# Side-chain choices in a minibinder for a polyhydroxyalkanoic acid system protein

The target was a polyhydroxyalkanoic acid system protein from Burkholderiales, and the sequence used may represent a single domain of it.

Target sequence: MSDIRIRREHDLGLDVARAVADDWAEQCRTQFDMQCRIVRGESSDTVEFRRSGVNGRLVVAADHFDLDAKLGFLLGAFSKTIEREIRSNLDQQLARHAGDAKKSG

The binding site centered on a largely hydrophobic helical stretch of the target, comprising Phe73, Leu74, Leu75, Gly76, Ala77 and Phe78 and continuing to Thr81, Ile82 and Glu85. Alongside lay Phe32 from another helix, the strand residues Arg51 and Val54, and the loop residues Met34 and Ser52.

The starting binder was a helical miniprotein of 84 residues: SKNFLRVARRLARRLHREIGDPAIRRLLRKIIRVASKIIAAPGPDERLERQLHGLLKQMPGLFRNYPDAFRDFVRGLIAYGAAD

In silico complex, binder last:
Amino acid sequence: MSDIRIRREHDLGLDVARAVADDWAEQCRTQFDMQCRIVRGESSDTVEFRRSGVNGRLVVAADHFDLDAKLGFLLGAFSKTIEREIRSNLDQQLARHAGDAKKSG
Amino acid sequence: SKNFLRVARRLARRLHREIGDPAIRRLLRKIIRVASKIIAAPGPDERLERQLHGLLKQMPGLFRNYPDAFRDFVRGLIAYGAAD
């Protein structure tokens, strides 16, 4: 069974990182028909995302994102391709919010 | 879920109609055959599932000249595999 792990550093601060994660989750819902649940914390959020054959989470912190996903046997055959798609989507969302970075929350 | 297998088989059949490369067509026929066996099986069959996984792992290498078709197959499997 294949796993995906992505760590993406940033300096956006938690408020902007939350906005990035919210947009990322909405993109996953609309483009990939994923169920996404956001668990808010004081210093980080966790976006749990799931559907048949995919279960994972995105940890949203002030200075980084950590993504872990487990793939079912079919999708596990394509783990590199899926990882590239996830990394590209996250980078795209980060680029959209680059001008919105603010240190105050 | 067997919905993933039915979607994979449908997408593989589409690619088989669209791509003329003999090696790719042979791989797609094998994928379709094994997926059909798993769908027809009365319960889980780990051996057939390992066989299908091995066939699927061959796709990236054989599709290197068809990267858009391969990406669309994977995106379709992700997008429609959970639709029940």

Its first, third and fourth helices faced the target. Each candidate was made from the working design, meaning the best design up to that point, and ranked against it. All structures and effects on binding were computational predictions, and none was measured.

## The binder's three contact helices and their surroundings

As a result of K57R, in the binder's third helix, predicted affinity held steady. Lys57 had rested against the target's Ala77, and arginine did the same. Both offer a long aliphatic stem ending in a positive charge, so a small nonpolar partner probably had little means of distinguishing them. The working design kept its lysine.

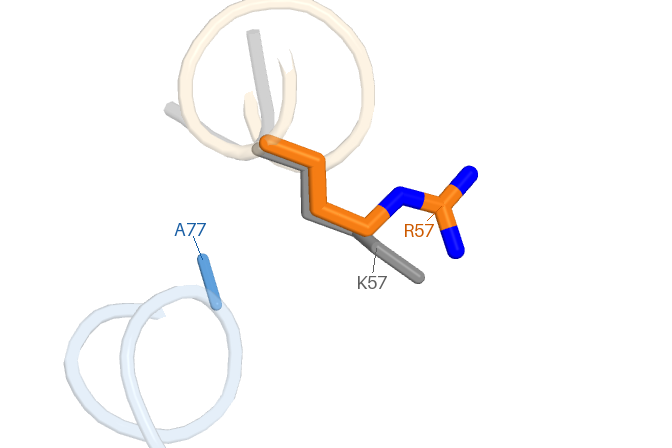
The K57R substitution beside target Ala77, with the old side chain in gray, the new one in orange and the target in blue. Throughout, dashed lines are the polar contacts of just the one model drawn; only those that persist from model to model count as bonds in the text.

The next candidate combined F4Q in the first helix with A79K in the fourth. Relative to the working design, its computed affinity was raised. Phe4 had lain against target Ser52, Gly53, Leu74 and Leu75, whereas the polar Gln4 only grazed that patch. Ala79 had scarcely reached the target, but Lys79 leaned on target Phe32 and made a backbone hydrogen bond to target Arg51, while the equivalent bond from binder Ile78 disappeared. The lysine's long stem may have usefully covered the aromatic ring, although neither substitution was tested alone. Both were carried forward.

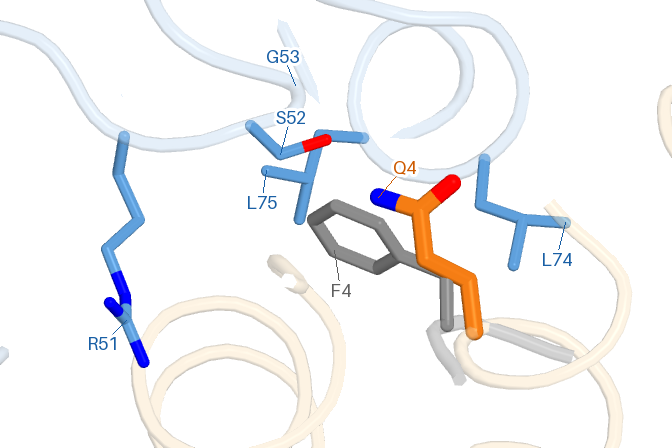
The F4Q substitution, with target Arg51, Ser52, Gly53, Leu74 and Leu75.

When A82R and D84N were modeled in the binder's terminal loop, the stability of the complex was essentially unaffected. Ala82 had touched target Arg51 and Ser52. Arg82 still met Arg51 but brought a like charge close to it, a repulsion that a flexible loop might readily accommodate. Position 84 made no lasting contact as either aspartate or asparagine. Neither substitution was kept.

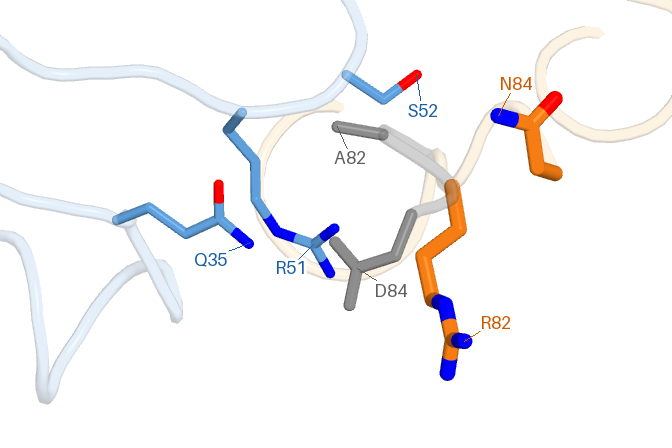
The A82R and D84N substitutions, with target Gln35, Arg51 and Ser52.

With H53F and K57M in its third helix, the binder was predicted to hold the target about as tightly as the working design did. His53 had contacted target Phe73 and Ala77 and formed a hydrogen bond to the Ala77 backbone. Phenylalanine gave up that bond but extended the packing to target Gly76, so added nonpolar contact may have offset the polar loss. Met57 simply took over the lysine's contact with target Ala77. The pair was set aside.

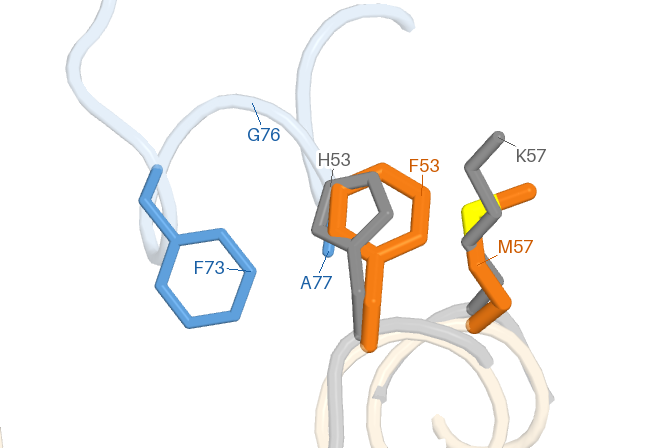
The H53F and K57M substitutions, with target Phe73, Gly76 and Ala77.

Predicted binding after Q4I and K79T remained comparable. Unlike glutamine, Ile4 settled against target Leu74 and Leu75, while the short Thr79 lost the lysine's contacts with target Phe32 and Arg51. Binder Ile78 regained its backbone bond to Arg51 and reached target Ile82, but binder Val74, Arg75 and Ala82 each lost some packing. Gains and losses may have canceled, and Gln4 and Lys79 stayed.

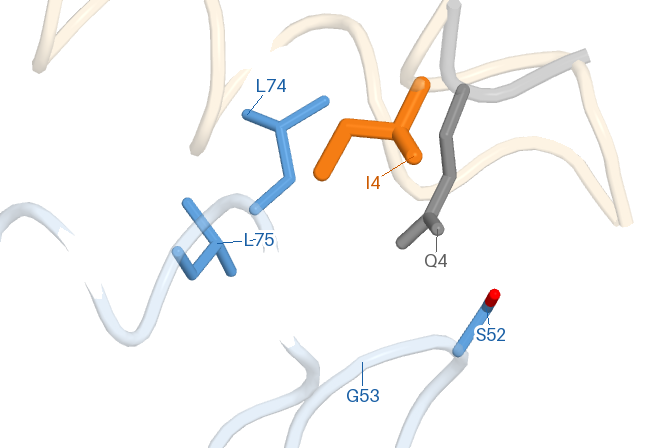
The Q4I substitution, with target Ser52, Gly53, Leu74 and Leu75.

Set against the working design, a candidate bearing E49A and Q58R was computed to be equivalent. In the third helix, Ala49 touched target Phe73 as Glu49 had, suggesting that this contact did not need the carboxylate. Neither glutamine nor arginine at binder position 58 engaged the target consistently. The working design was unchanged.

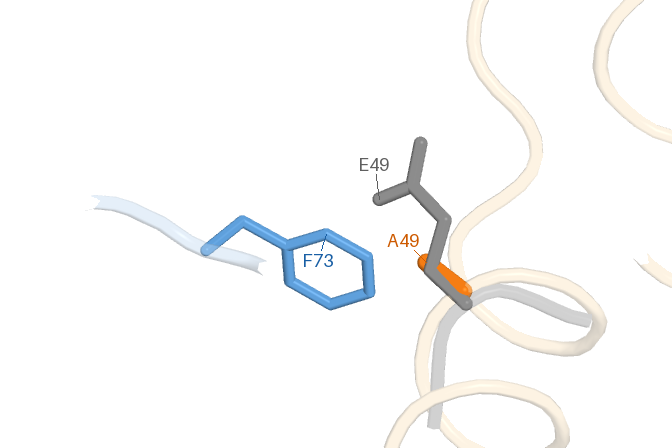
The E49A substitution beside target Phe73.

Following S36D, in the binder's second helix, the expected affinity stayed level. Neither serine nor aspartate had a steady partner on the target, so the new negative charge presumably lay too far from the interface to matter. It was not adopted.

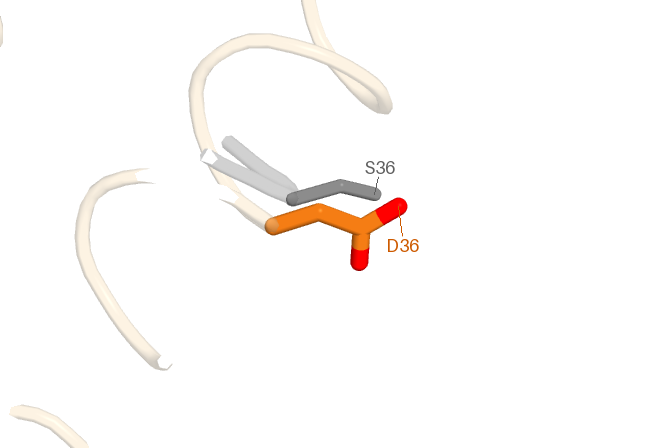
The S36D substitution, with no target residue near enough to be drawn.

## The target's hydrophobic helical face and adjoining strands

The next candidate carried F70L alone, in the fourth helix. Its predicted affinity was higher than that of the working design. Phe70 had packed against target Phe78 and Thr81, and Leu70 kept the same partners, so the contacts alone did not explain the gain. A smaller, branched hydrocarbon may have fitted beside the target's ring more comfortably than another rigid ring did. Leu70 entered the working design.

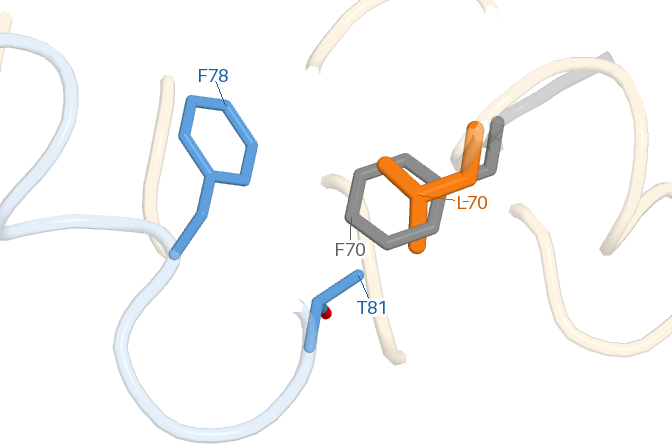
The F70L substitution, with target Phe78 and Thr81.

When Q4F and E49R were modeled together, the complex was neither stabilized nor destabilized appreciably. Phe4 turned the glutamine's glancing approach into packing against target Ser52 and Leu74. Arg49 lay against target Phe73 as glutamate had. Negative, neutral and positive residues at binder position 49 had now all made that contact, suggesting little preference for charge there. Neither substitution was retained.

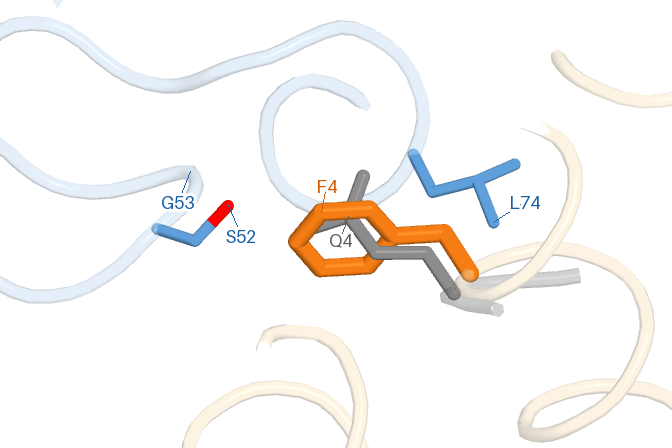
The Q4F substitution, with target Ser52, Gly53 and Leu74.

As for Q4F paired with G54A, this binder was expected to bind much like the working design. Phe4 reached target Ser52, Leu74 and Leu75, a fuller engagement than Gln4 had managed. Position 54, in the binder's third helix, had no steady contact before or after. Alanine generally favors a helix more than glycine does, yet this tendency and the extra packing produced no evident benefit. The working design stood.

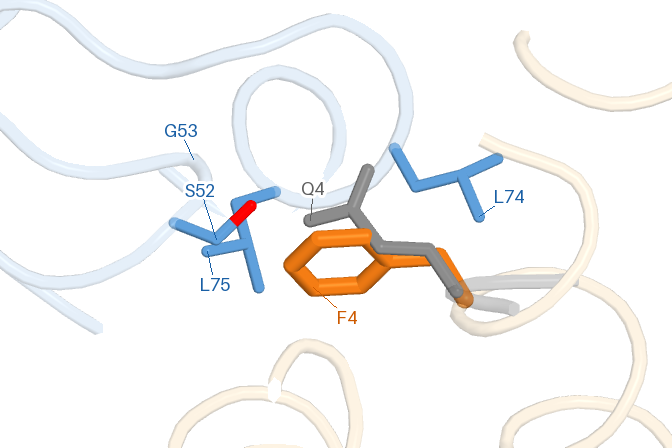
The Q4F substitution, with target Ser52, Gly53, Leu74 and Leu75.

Modeled binding after Q4L and I78S deteriorated sharply. Leu4 rested on target Leu74, which glutamine had only brushed. In the fourth helix, Ile78 had nestled among target Phe32, Arg51, Val54 and Leu75. Serine exchanged that packing for a hydrogen bond to Arg51, and the neighboring binder Lys79 lost both its contact with Phe32 and its backbone bond to Arg51. A small polar side chain probably left this mostly nonpolar hollow unfilled, although I78S was not examined separately. The candidate was rejected.

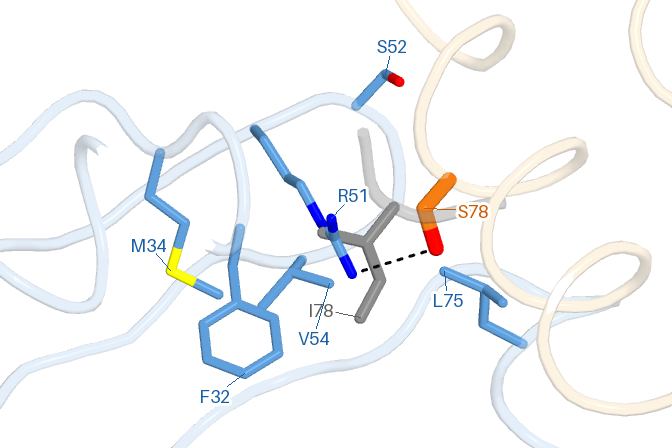
The I78S substitution, with target Phe32, Met34, Arg51, Ser52, Val54 and Leu75.

Compared with the working design, P60Y together with A82H was equivalent in predicted affinity. Pro60, in the third helix, had only skimmed target Phe78 and Thr81. Tyrosine packed against target Phe78 and Lys80 and formed hydrogen bonds to their backbones and to Thr81. In the binder's loop, His82 replaced the alanine's faint contact with target Ser52 by packing and hydrogen bonding to target Arg51. The richer contacts did not account for the level result, though polar groups must shed water to bond at an interface, a cost that can cancel the reward. The pair was not kept.

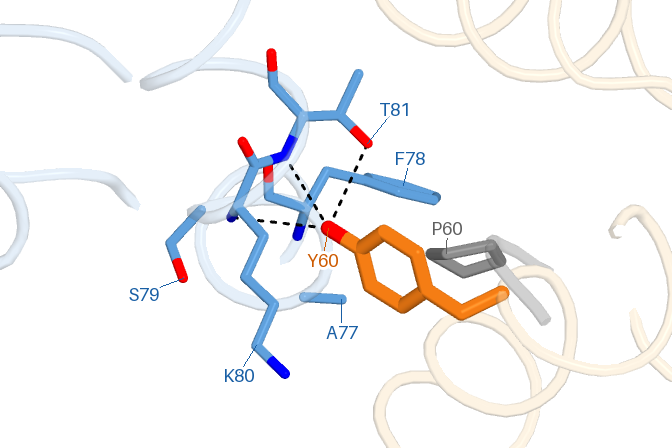
The P60Y substitution, with target Ala77, Phe78, Ser79, Lys80 and Thr81.

## Around the target's Phe73, Leu74 and Phe32

As a result of Q4F and L56F, predicted affinity increased. Phe4 lay against target Leu74 and Leu75, where glutamine had made little contact. In the third helix, Phe56 kept the leucine's partners, target Leu74, Ala77 and Phe78, while offering them a broader surface. Binder Arg50, His53 and Ile78 gained contacts with target Phe73, Leu74 and Ile82, respectively, and binder Leu5 drew away from Leu74.

Because Q4F had brought no gain in its earlier pairings, better filling by the ring at position 56 was a plausible explanation, but the two substitutions could have acted together. Both joined the working design.

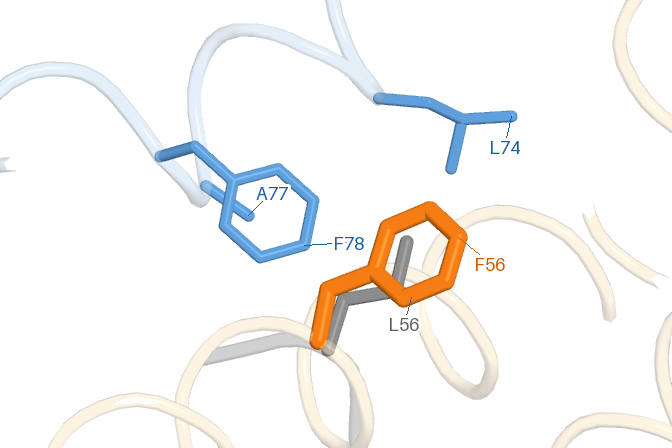
The L56F substitution, with target Leu74, Ala77 and Phe78.

Another candidate combined H53T with K79T. Relative to the working design, its computed affinity was greatly lowered. His53 had spanned target Phe73, Leu74 and Ala77, whereas threonine reached only Phe73. Binder Arg50 also lost touch with target Phe73, and binder Phe56 with target Ala77. Thr79 preserved the lysine's contacts with target Phe32 and Arg51 and added a hydrogen bond to the backbone of target Gln31, although binder Ile78 lost its backbone bond to Arg51.

Earlier pairings had tolerated both K79T and phenylalanine at position 53, so the loss of a ring at 53 was the likelier cause, though an unproven one. His53 and Lys79 were retained.

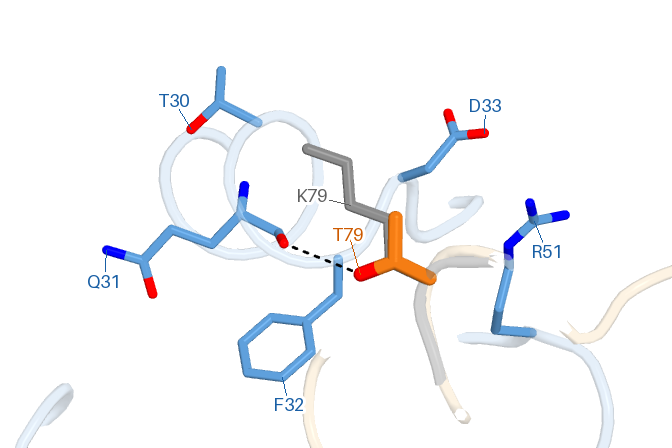
The K79T substitution, with target Thr30, Gln31, Phe32, Asp33 and Arg51.

When R50H was modeled in the third helix, the complex was about as stable as before. Arginine and histidine both leaned on target Phe73. Each has a flat group that can lie against an aromatic ring, which may have made them interchangeable here. Arg50 remained.

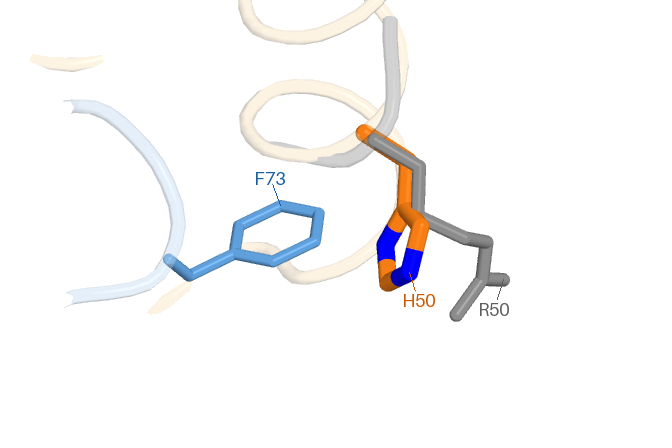
The R50H substitution beside target Phe73.

With F4M and I78F, the binder was predicted to hold the target far more loosely. Met4 preserved the contacts with target Leu74 and Leu75. Phe78 kept the isoleucine's packing against target Phe32, Val54 and Leu75 and its backbone bond to Arg51. It also reached target Met34, but no longer packed against Arg51 or Ile82. Elsewhere, binder Leu5 and Val74 gained contacts, while binder His53, Leu70 and Arg75 lost some. The bulky ring may have shifted the binder's seating, although a contribution from F4M could not be excluded. The candidate was discarded.

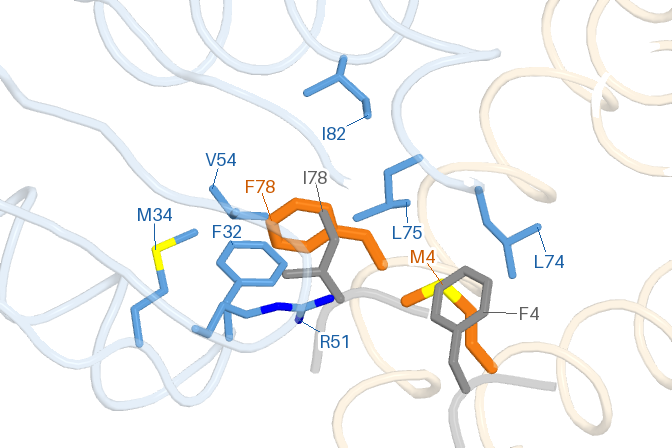
The I78F and F4M substitutions, with target Phe32, Met34, Arg51, Val54, Leu74, Leu75 and Ile82.

## The interface as a whole

The best design overall was the candidate produced by Q4F and L56F: SKNFLRVARRLARRLHREIGDPAIRRLLRKIIRVASKIIAAPGPDERLERQLHGLFKQMPGLFRNYPDALRDFVRGLIKYGAAD

It ranked far above the start in predicted binding, and its interface was modeled with confidence. Because position 4 had returned to phenylalanine, its net changes were L56F, F70L and A79K.

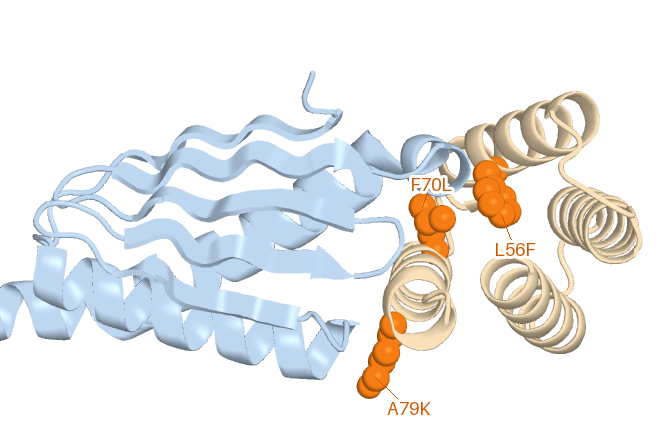
The final complex, with the target in pale blue, the binder in pale orange and the side chains that differ from the start as orange spheres.

The predictions favored a binder that covered the target's hydrophobic face with side chains of matching shape. On the binder's third helix, these were a ring at position 53, either histidine or phenylalanine, and phenylalanine at 56, together spanning target Phe73, Leu74, Ala77 and Phe78. On the fourth, leucine was preferred to phenylalanine at 70, isoleucine at 78 fitted among target Phe32, Val54, Leu75 and Ile82, and lysine at 79 lay against Phe32. Binder Leu52, Met59, Phe73, Val74 and Leu77 completed the nonpolar surface, and binder Arg75 formed a salt bridge with target Glu85, though none of these was varied.

Binder positions 4, 49, 50, 57, 60 and 82 appeared more permissive, and extra hydrogen bonds from 60 and 82 brought no predicted gain. The choices to avoid, each inferred from a paired substitution, were a short branched residue in place of the ring at 53, and either a small polar residue or a bulky aromatic one in place of the isoleucine at 78.